The target is a PadR family transcriptional regulator from Actinomycetota, possibly just one domain of it.

Target sequence: MSLRHAALGLLSQEPGSGYDLLKRFKLSMDNVWPATQSQLYGELNKLAAAGLIKASDTGPRGRKEYAITDAGRAELNRWITSPQEDPPIRNAALLRVFLLGHLPPGQARKYLESLLSLAEEEHAHYEQIRDAYDWSDDDDSFFARAVLEQGLRWTRHEIEWATWVIERLDRRGIRRSD

Starting minibinder sequence: EKRKVSPELGYVLLQIQYFRANGDQRIKARLMLQATSDFLESGSENFEDLYANFRRKVREWEESQ

This is the structural model for those sequences.
Amino acid sequence: MSLRHAALGLLSQEPGSGYDLLKRFKLSMDNVWPATQSQLYGELNKLAAAGLIKASDTGPRGRKEYAITDAGRAELNRWITSPQEDPPIRNAALLRVFLLGHLPPGQARKYLESLLSLAEEEHAHYEQIRDAYDWSDDDDSFFARAVLEQGLRWTRHEIEWATWVIERLDRRGIRRSD
Amino acid sequence: EKRKVSPELGYVLLQIQYFRANGDQRIKARLMLQATSDFLESGSENFEDLYANFRRKVREWEESQ
């Protein structure tokens, strides 16, 4: 996901200056899309040049106020419904599993046990979050819950998968040692 | 009692899922989950406390490598 759509998403909620947008970005998404001040202002210039946002001088302290345009809302909506533009997922964890035959069986098992333990810990943390919050029917709550459900269901799947692999590996080891 | 869902919680959850999807950053997903657990147990409602703790956990993990 590009800085472009993050900026459009934030401006779709509220217009603001580049300074205001940088503050909101730092509070909400900095860990995922770290952006320098120059990168953000460069993106705002590109968005304005493309007609997706517009600038005015009516903001606080005479700063430029940026607001999303109808074209910007259309681009955001188009991108939201176009998952085919997402970059390919590179699953190094699955590649590692495919290559476990290069390790001694005990070491391969130990690695799989570590994956299971991590998934169990993560799942428990997701459950703690689910149980700590009141999930109402408003859009913010519903779609935040949808993101949480992905974590709950994915970690449950990982636990079940890792357990299956370990069980099958143990059965294979018994047969080969006989 | 139960907390009210806010956009800030949604951003935390989104970041965790982003780190999980990027395998070389999977450790950060775990550390942010741990920071969220600490946040809930502390009773703090200031998400900057969550992020400060997360950044501290990341620094400590990197130094232990």

Every structure and binding outcome here comes from computational prediction, not from measurement.

Q: The starting design is the first baseline, meaning the best design so far. Its P7, in helix 1, only grazes target D140. Is P7->R predicted to help or hurt?

A: It helps, and this mutant becomes the baseline. R7 forms a salt bridge with target D140 and rests against target Q13. The likely reason is that a long, positive side chain can reach an acid that proline could not pair with.

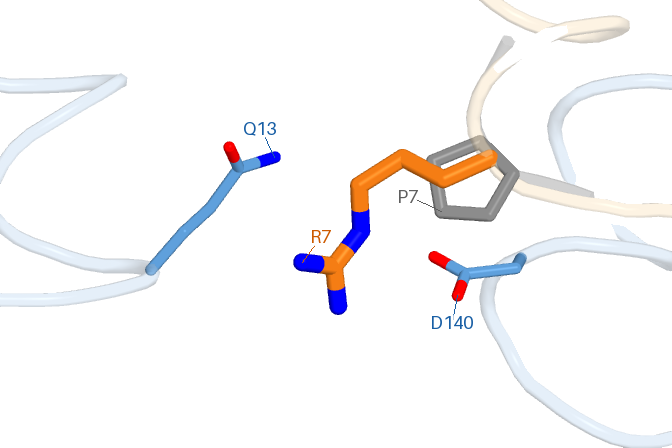
P7->R beside target Q13 and D140, with the old side chain in gray, the new one in orange and target residues in blue. Here and below, any dashes link polar atoms that lie close in one sampled model; a bond that most other predictions lack is treated as absent in the text.

Q: Binder V5, in the opening loop, lies against target Y133, W135 and S141, while R30 in helix 2 touches target L118. True or false: V5->P with R30->Y changes predicted binding very little.

A: True, so the baseline stays. P5 keeps valine's partners and adds target D134, and Y30 adds target E121 and E122. Y30 hydrogen-bonds to E121, but binder Q34 stops doing so, and the gains and losses may cancel.

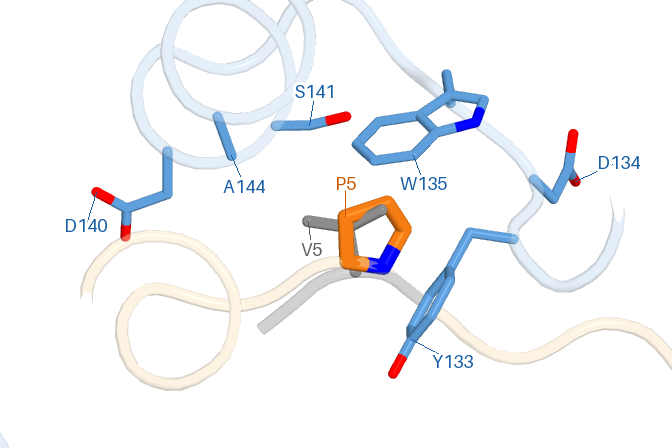
V5->P with target Y133, D134, W135, D140, S141 and A144.

Q: The next mutant pairs V5->P, beside target Y133, W135 and S141, with N46->D, at a binder loop position with no lasting target contact. Is that a predicted gain, loss or wash?

A: A wash, and neither replacement is kept. P5 again adds target D134, while D46 stays off the interface. Proline and valine, both small and nonpolar, seem to fill this spot about equally well.

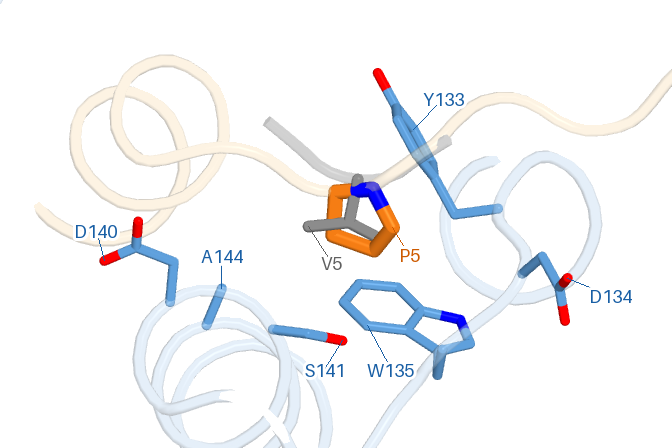
V5->P near target Y133, D134, W135, D140, S141 and A144.

Q: Binder K2, in the opening loop, touches target A132, Y133 and D134. In helix 2, R26 forms salt bridges with target E122 and E158, and L40 nestles among target Q128, I129, A132 and Y133. Is the combination K2->H, R26->K and L40->F a predicted upgrade?

A: No, it is a large downgrade and is dropped. H2 keeps its neighbors and adds a hydrogen bond to the backbone of target D131, but K26 loses both salt bridges and F40 retains only A132. The ring may fit poorly in leucine's place, though the three effects cannot be separated.

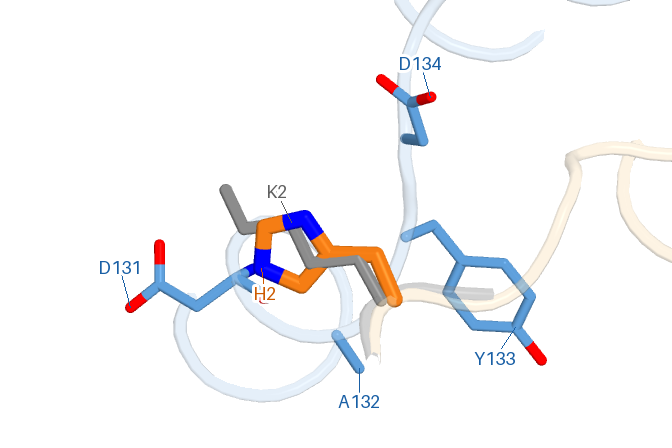
K2->H with target D131, A132, Y133 and D134.

Q: Binder L13, in helix 1, sits in a hydrophobic patch formed by target I129, A144, V147 and L148. L33, in helix 2, lies along target E122, H125 and Y126. Does L13->F with L33->A improve the modelled fit?

A: No, predicted binding worsens and the baseline stands. F13 trades target V147 for W135, and A33 reaches only H125. Extra bulk at one site probably cannot make up for a gap at the other, and may itself be unwelcome.

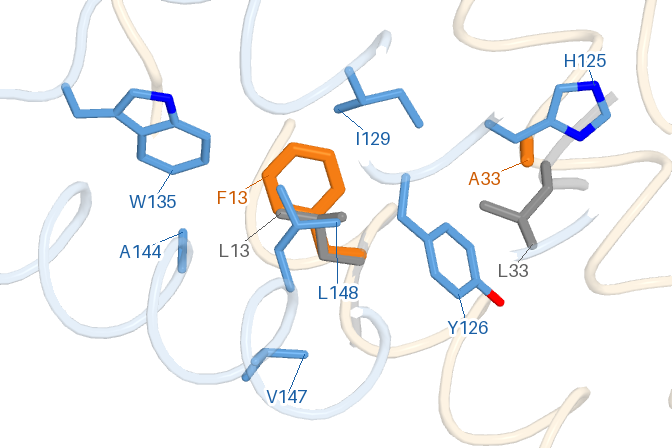
L13->F and L33->A among target H125, Y126, I129, W135, A144, V147 and L148.

Q: This mutant combines V5->P, beside target Y133, W135 and S141, with F19->L and E62->R. Binder F19, in helix 1, touches target N31 and V32, while E62 in helix 3 has no stable partner on the target. True or false: it is predicted to bind less tightly than the baseline.

A: False; predicted binding is roughly equal, and the baseline is unchanged. P5 adds target D134, L19 keeps N31 but loses V32, and R62 finds no partner. The ring at 19 appears dispensable in this combination.

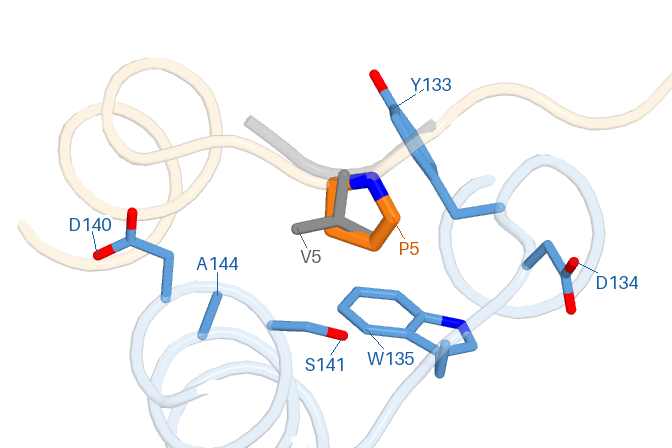
V5->P alongside target Y133, D134, W135, D140, S141 and A144.

Q: In helix 1, binder Y11 hydrogen-bonds to target Q13 and touches S28, while L13 occupies the patch of target I129, A144, V147 and L148. Is Y11->H with L13->K predicted to help or hurt?

A: It hurts badly and is discarded. The prediction cannot place this mutant reliably, so its contacts are unknown. Burying lysine's charge among hydrophobic residues is a plausible cause, although the lost tyrosine may also count.

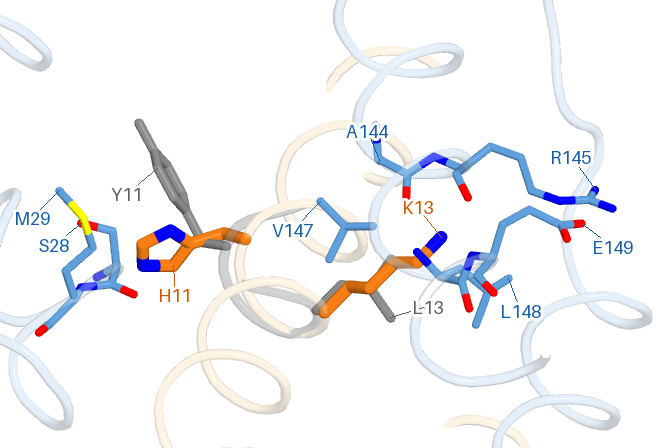
L13->K and Y11->H, laid onto the baseline's pose, with target S28, M29, A144, R145, V147, L148 and E149.

Q: Besides L13 in that hydrophobic patch, the binder has S37 in helix 2, hydrogen-bonded to target Q128, and F47 in helix 3, brushing target Y133. True or false: L13->A, S37->R and F47->W together change predicted binding very little.

A: False; predicted binding deteriorates, so none is kept. A13 reaches only target V147, R37 hydrogen-bonds to H125 instead of Q128, and W47 remains marginal. An underfilled patch is the likeliest explanation, though L13->A is not tested alone.

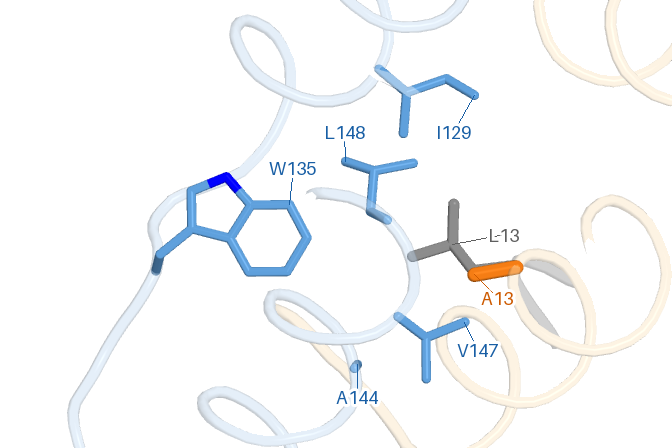
L13->A with target I129, W135, A144, V147 and L148.

Q: Binder Q17, in helix 1, hydrogen-bonds to target Y126 and touches V147. R30 rests on target L118, and Y51 in helix 3 skims target L27, S28 and N31. Are Q17->R, R30->Y and Y51->N together a predicted gain, loss or wash?

A: A gain, and all three enter the baseline. R17 keeps its predecessor's partners, adds a hydrogen bond to target Q150 and reaches G151. Y30 hydrogen-bonds to target E121, N51 does so to target N31, and binder R55 gains a salt bridge with target D30. Better polar pairing on both sides of the interface probably contributes, but this mutant cannot apportion the credit.

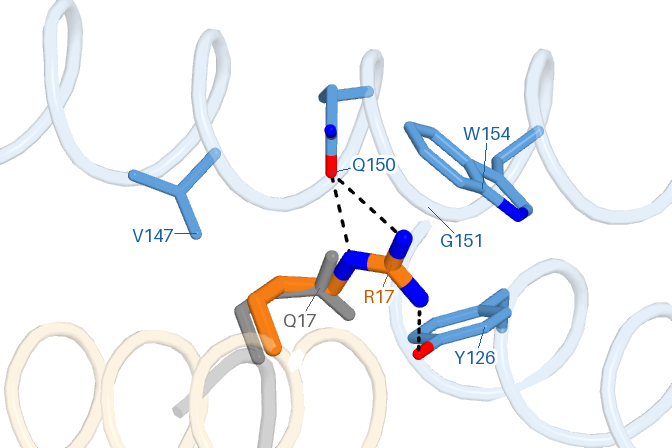
Q17->R with target Y126, V147, Q150, G151 and W154.

Q: Binder R17 now hydrogen-bonds to target Y126 and Q150 and lies along V147 and G151. T36, in helix 2, touches target I129. Is R17->Q with T36->V a predicted upgrade?

A: No, it is a downgrade, and the baseline holds. Q17 gives up target Q150 and G151, while V36 still touches I129. This suggests that arginine's reach matters, although the valine could share the blame.

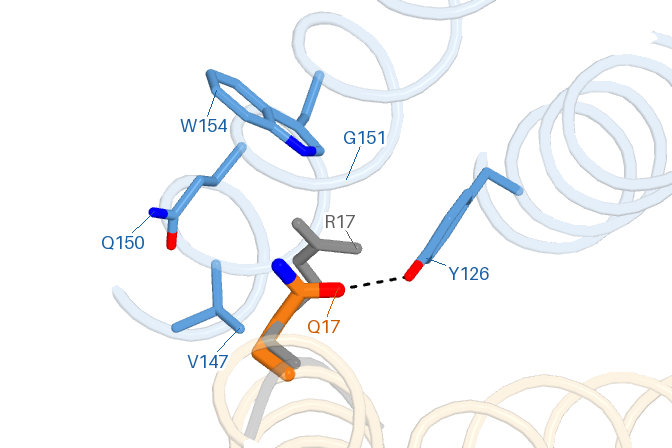
R17->Q with target Y126, V147, Q150, G151 and W154.

Q: Binder Y18, in helix 1, leans on target V32 and W33, and V5 still meets target Y133, W135 and S141. Does V5->P with Y18->V improve the modelled fit?

A: Yes, predicted binding improves, making this the baseline. P5 adds target D134, V18 keeps both of tyrosine's partners, and binder N51 now touches target L27. V5->P made no clear difference in earlier combinations, which points toward Y18->V without isolating it. The contacts do little to explain the gain.

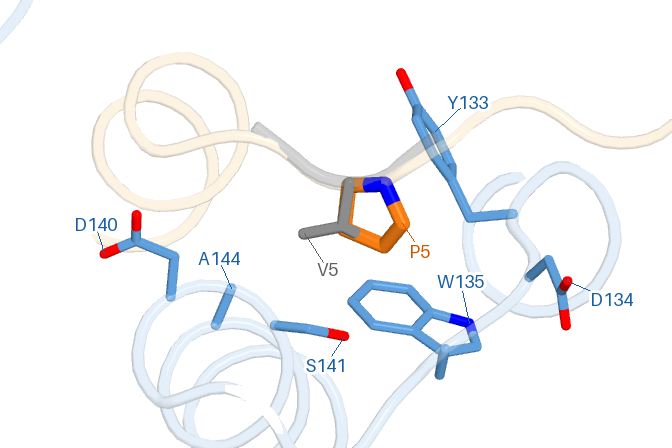
V5->P with target Y133, D134, W135, D140, S141 and A144.

Q: Binder N51 touches target L27 and hydrogen-bonds to target N31. True or false: N51->Y is predicted to bind less tightly than the baseline.

A: True, by a wide margin, so N51 stays. Y51 hydrogen-bonds to the backbone of L27 but loses N31, and binder Y11, Q15 and V18 each lose a contact. The bulky ring probably disturbs how helix 1 sits on the target. This single replacement shows that asparagine is strongly favored over tyrosine in this baseline.

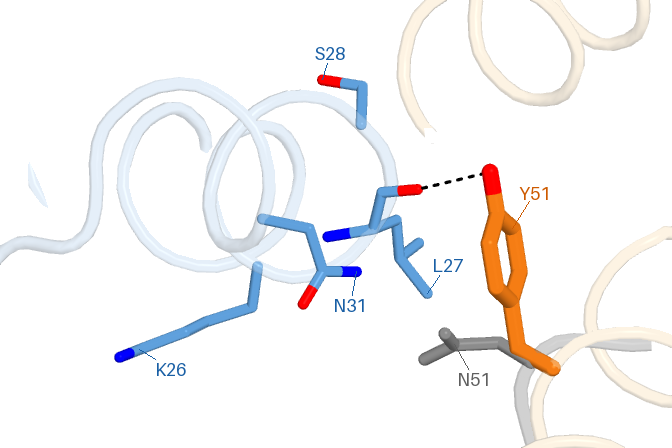
N51->Y with target K26, L27, S28 and N31.

Q: Binder F54, in helix 3, rests against target N31. Is F54->Y predicted to help or hurt?

A: It hurts greatly and is rejected. Y54 scarcely meets N31, and binder Q15, V18 and F19 lose contact with target M29, W33 and V32, respectively. There may be no room for the added hydroxyl without shifting the neighboring helix.

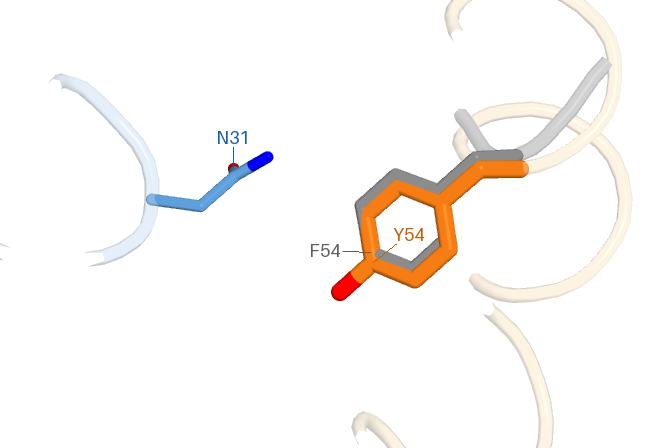
F54->Y beside target N31.

Q: Binder G23, in the loop after helix 1, just brushes target N91, while L40 sits among target Q128, I129, A132 and Y133. True or false: G23->K with L40->H changes predicted binding very little.

A: False; predicted binding falls sharply, and the baseline stays. K23 has no lasting target contact, and H40 hydrogen-bonds to Y133 but abandons the other three. Like phenylalanine, histidine seems unable to reproduce leucine's fit. Losing a flexible glycine could also strain the turn.

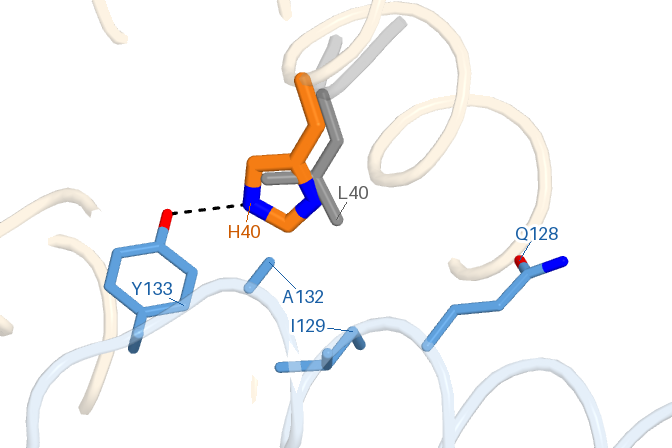
L40->H with target Q128, I129, A132 and Y133.

Q: Binder Y11 touches target L10, S28 and M29 and hydrogen-bonds to Q13. R17 spans target Y126, V147, Q150, G151 and W154, and L33 lies along target E122, H125 and Y126. Are Y11->R, R17->K and L33->V together a predicted gain, loss or wash?

A: A large loss, so none is carried forward. R11 loses target M29, V33 loses E122, and K17 keeps only a hydrogen bond to Q150. All three make fewer contacts, so the cost may be shared. Positive charge alone does not appear to reproduce what arginine does at 17.

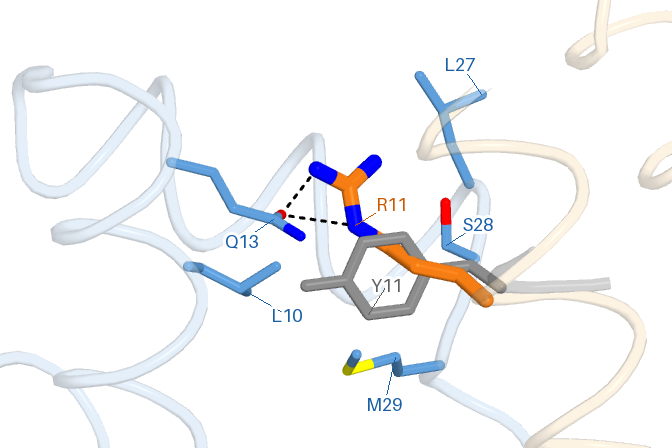
Y11->R with target L10, Q13, L27, S28 and M29.

Q: Binder R26 touches target L118 and forms salt bridges with target E122 and E158. Is R26->I a predicted upgrade?

A: No, it is a sideways move, and R26 remains. I26 loses both bridges and hardly reaches L118, but binder R20 picks up a salt bridge with E122, which may compensate. The earlier large loss involving R26->K is therefore hard to blame on those bridges alone.

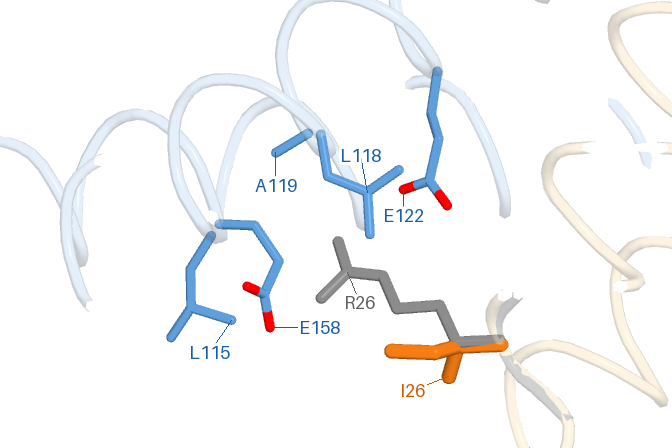
R26->I with target L115, L118, A119, E122 and E158.

Q: Binder F54 still lies against target N31. Does F54->L improve the modelled fit?

A: No, predicted binding worsens greatly, and F54 is retained. L54 touches target V32 instead, and binder Y11 loses its packing against target Q13, S28 and M29. As with tyrosine, the disturbance spreads to helix 1, suggesting that phenylalanine's particular shape supports this side of the interface.

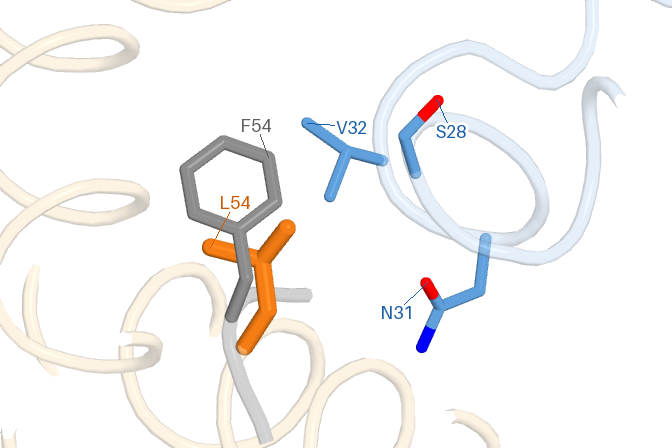
F54->L with target S28, N31 and V32.

The best design overall carries V5->P, P7->R, Q17->R, Y18->V, R30->Y and Y51->N. It is predicted to bind far better than the start, with a confidently modelled interface.

Final sequence: EKRKPSRELGYVLLQIRVFRANGDQRIKAYLMLQATSDFLESGSENFEDLNANFRRKVREWEESQ

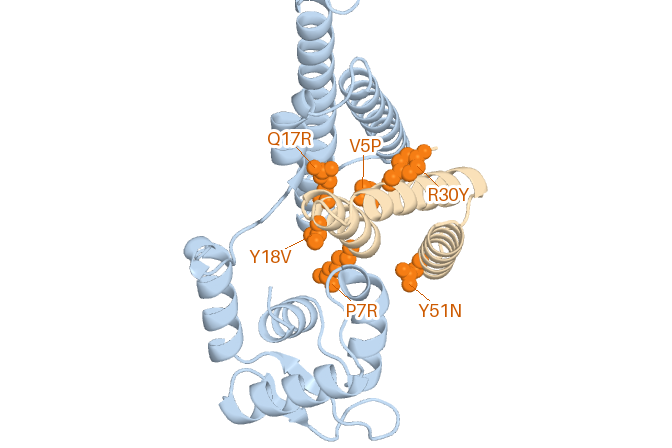
The whole final complex, with the target in pale blue, the binder in pale orange and side chains that differ from the start as orange spheres.

Against this target, the predictions favor leucines at binder 13, in the patch of target I129, A144, V147 and L148; at 33, along target H125 and Y126; and at 40, beside target I129, A132 and Y133. Every mutant that alters one fares worse, though always alongside other replacements. Around them, the predictions favor arginine at 7 for target D140, arginine at 17 for target Y126 and Q150, and probably tyrosine at 11 near target Q13 and S28.

Around target N31 and V32, the predictions favor a small polar asparagine at binder 51, phenylalanine at 54 and probably a compact valine at 18. Positions 5, 19, 26 and 30 look more tolerant. The clearest things to avoid are tyrosine at 51 and either tyrosine or leucine at 54, followed by charge or a change of size at 13, rings at 40 and shorter side chains at 17 or 33.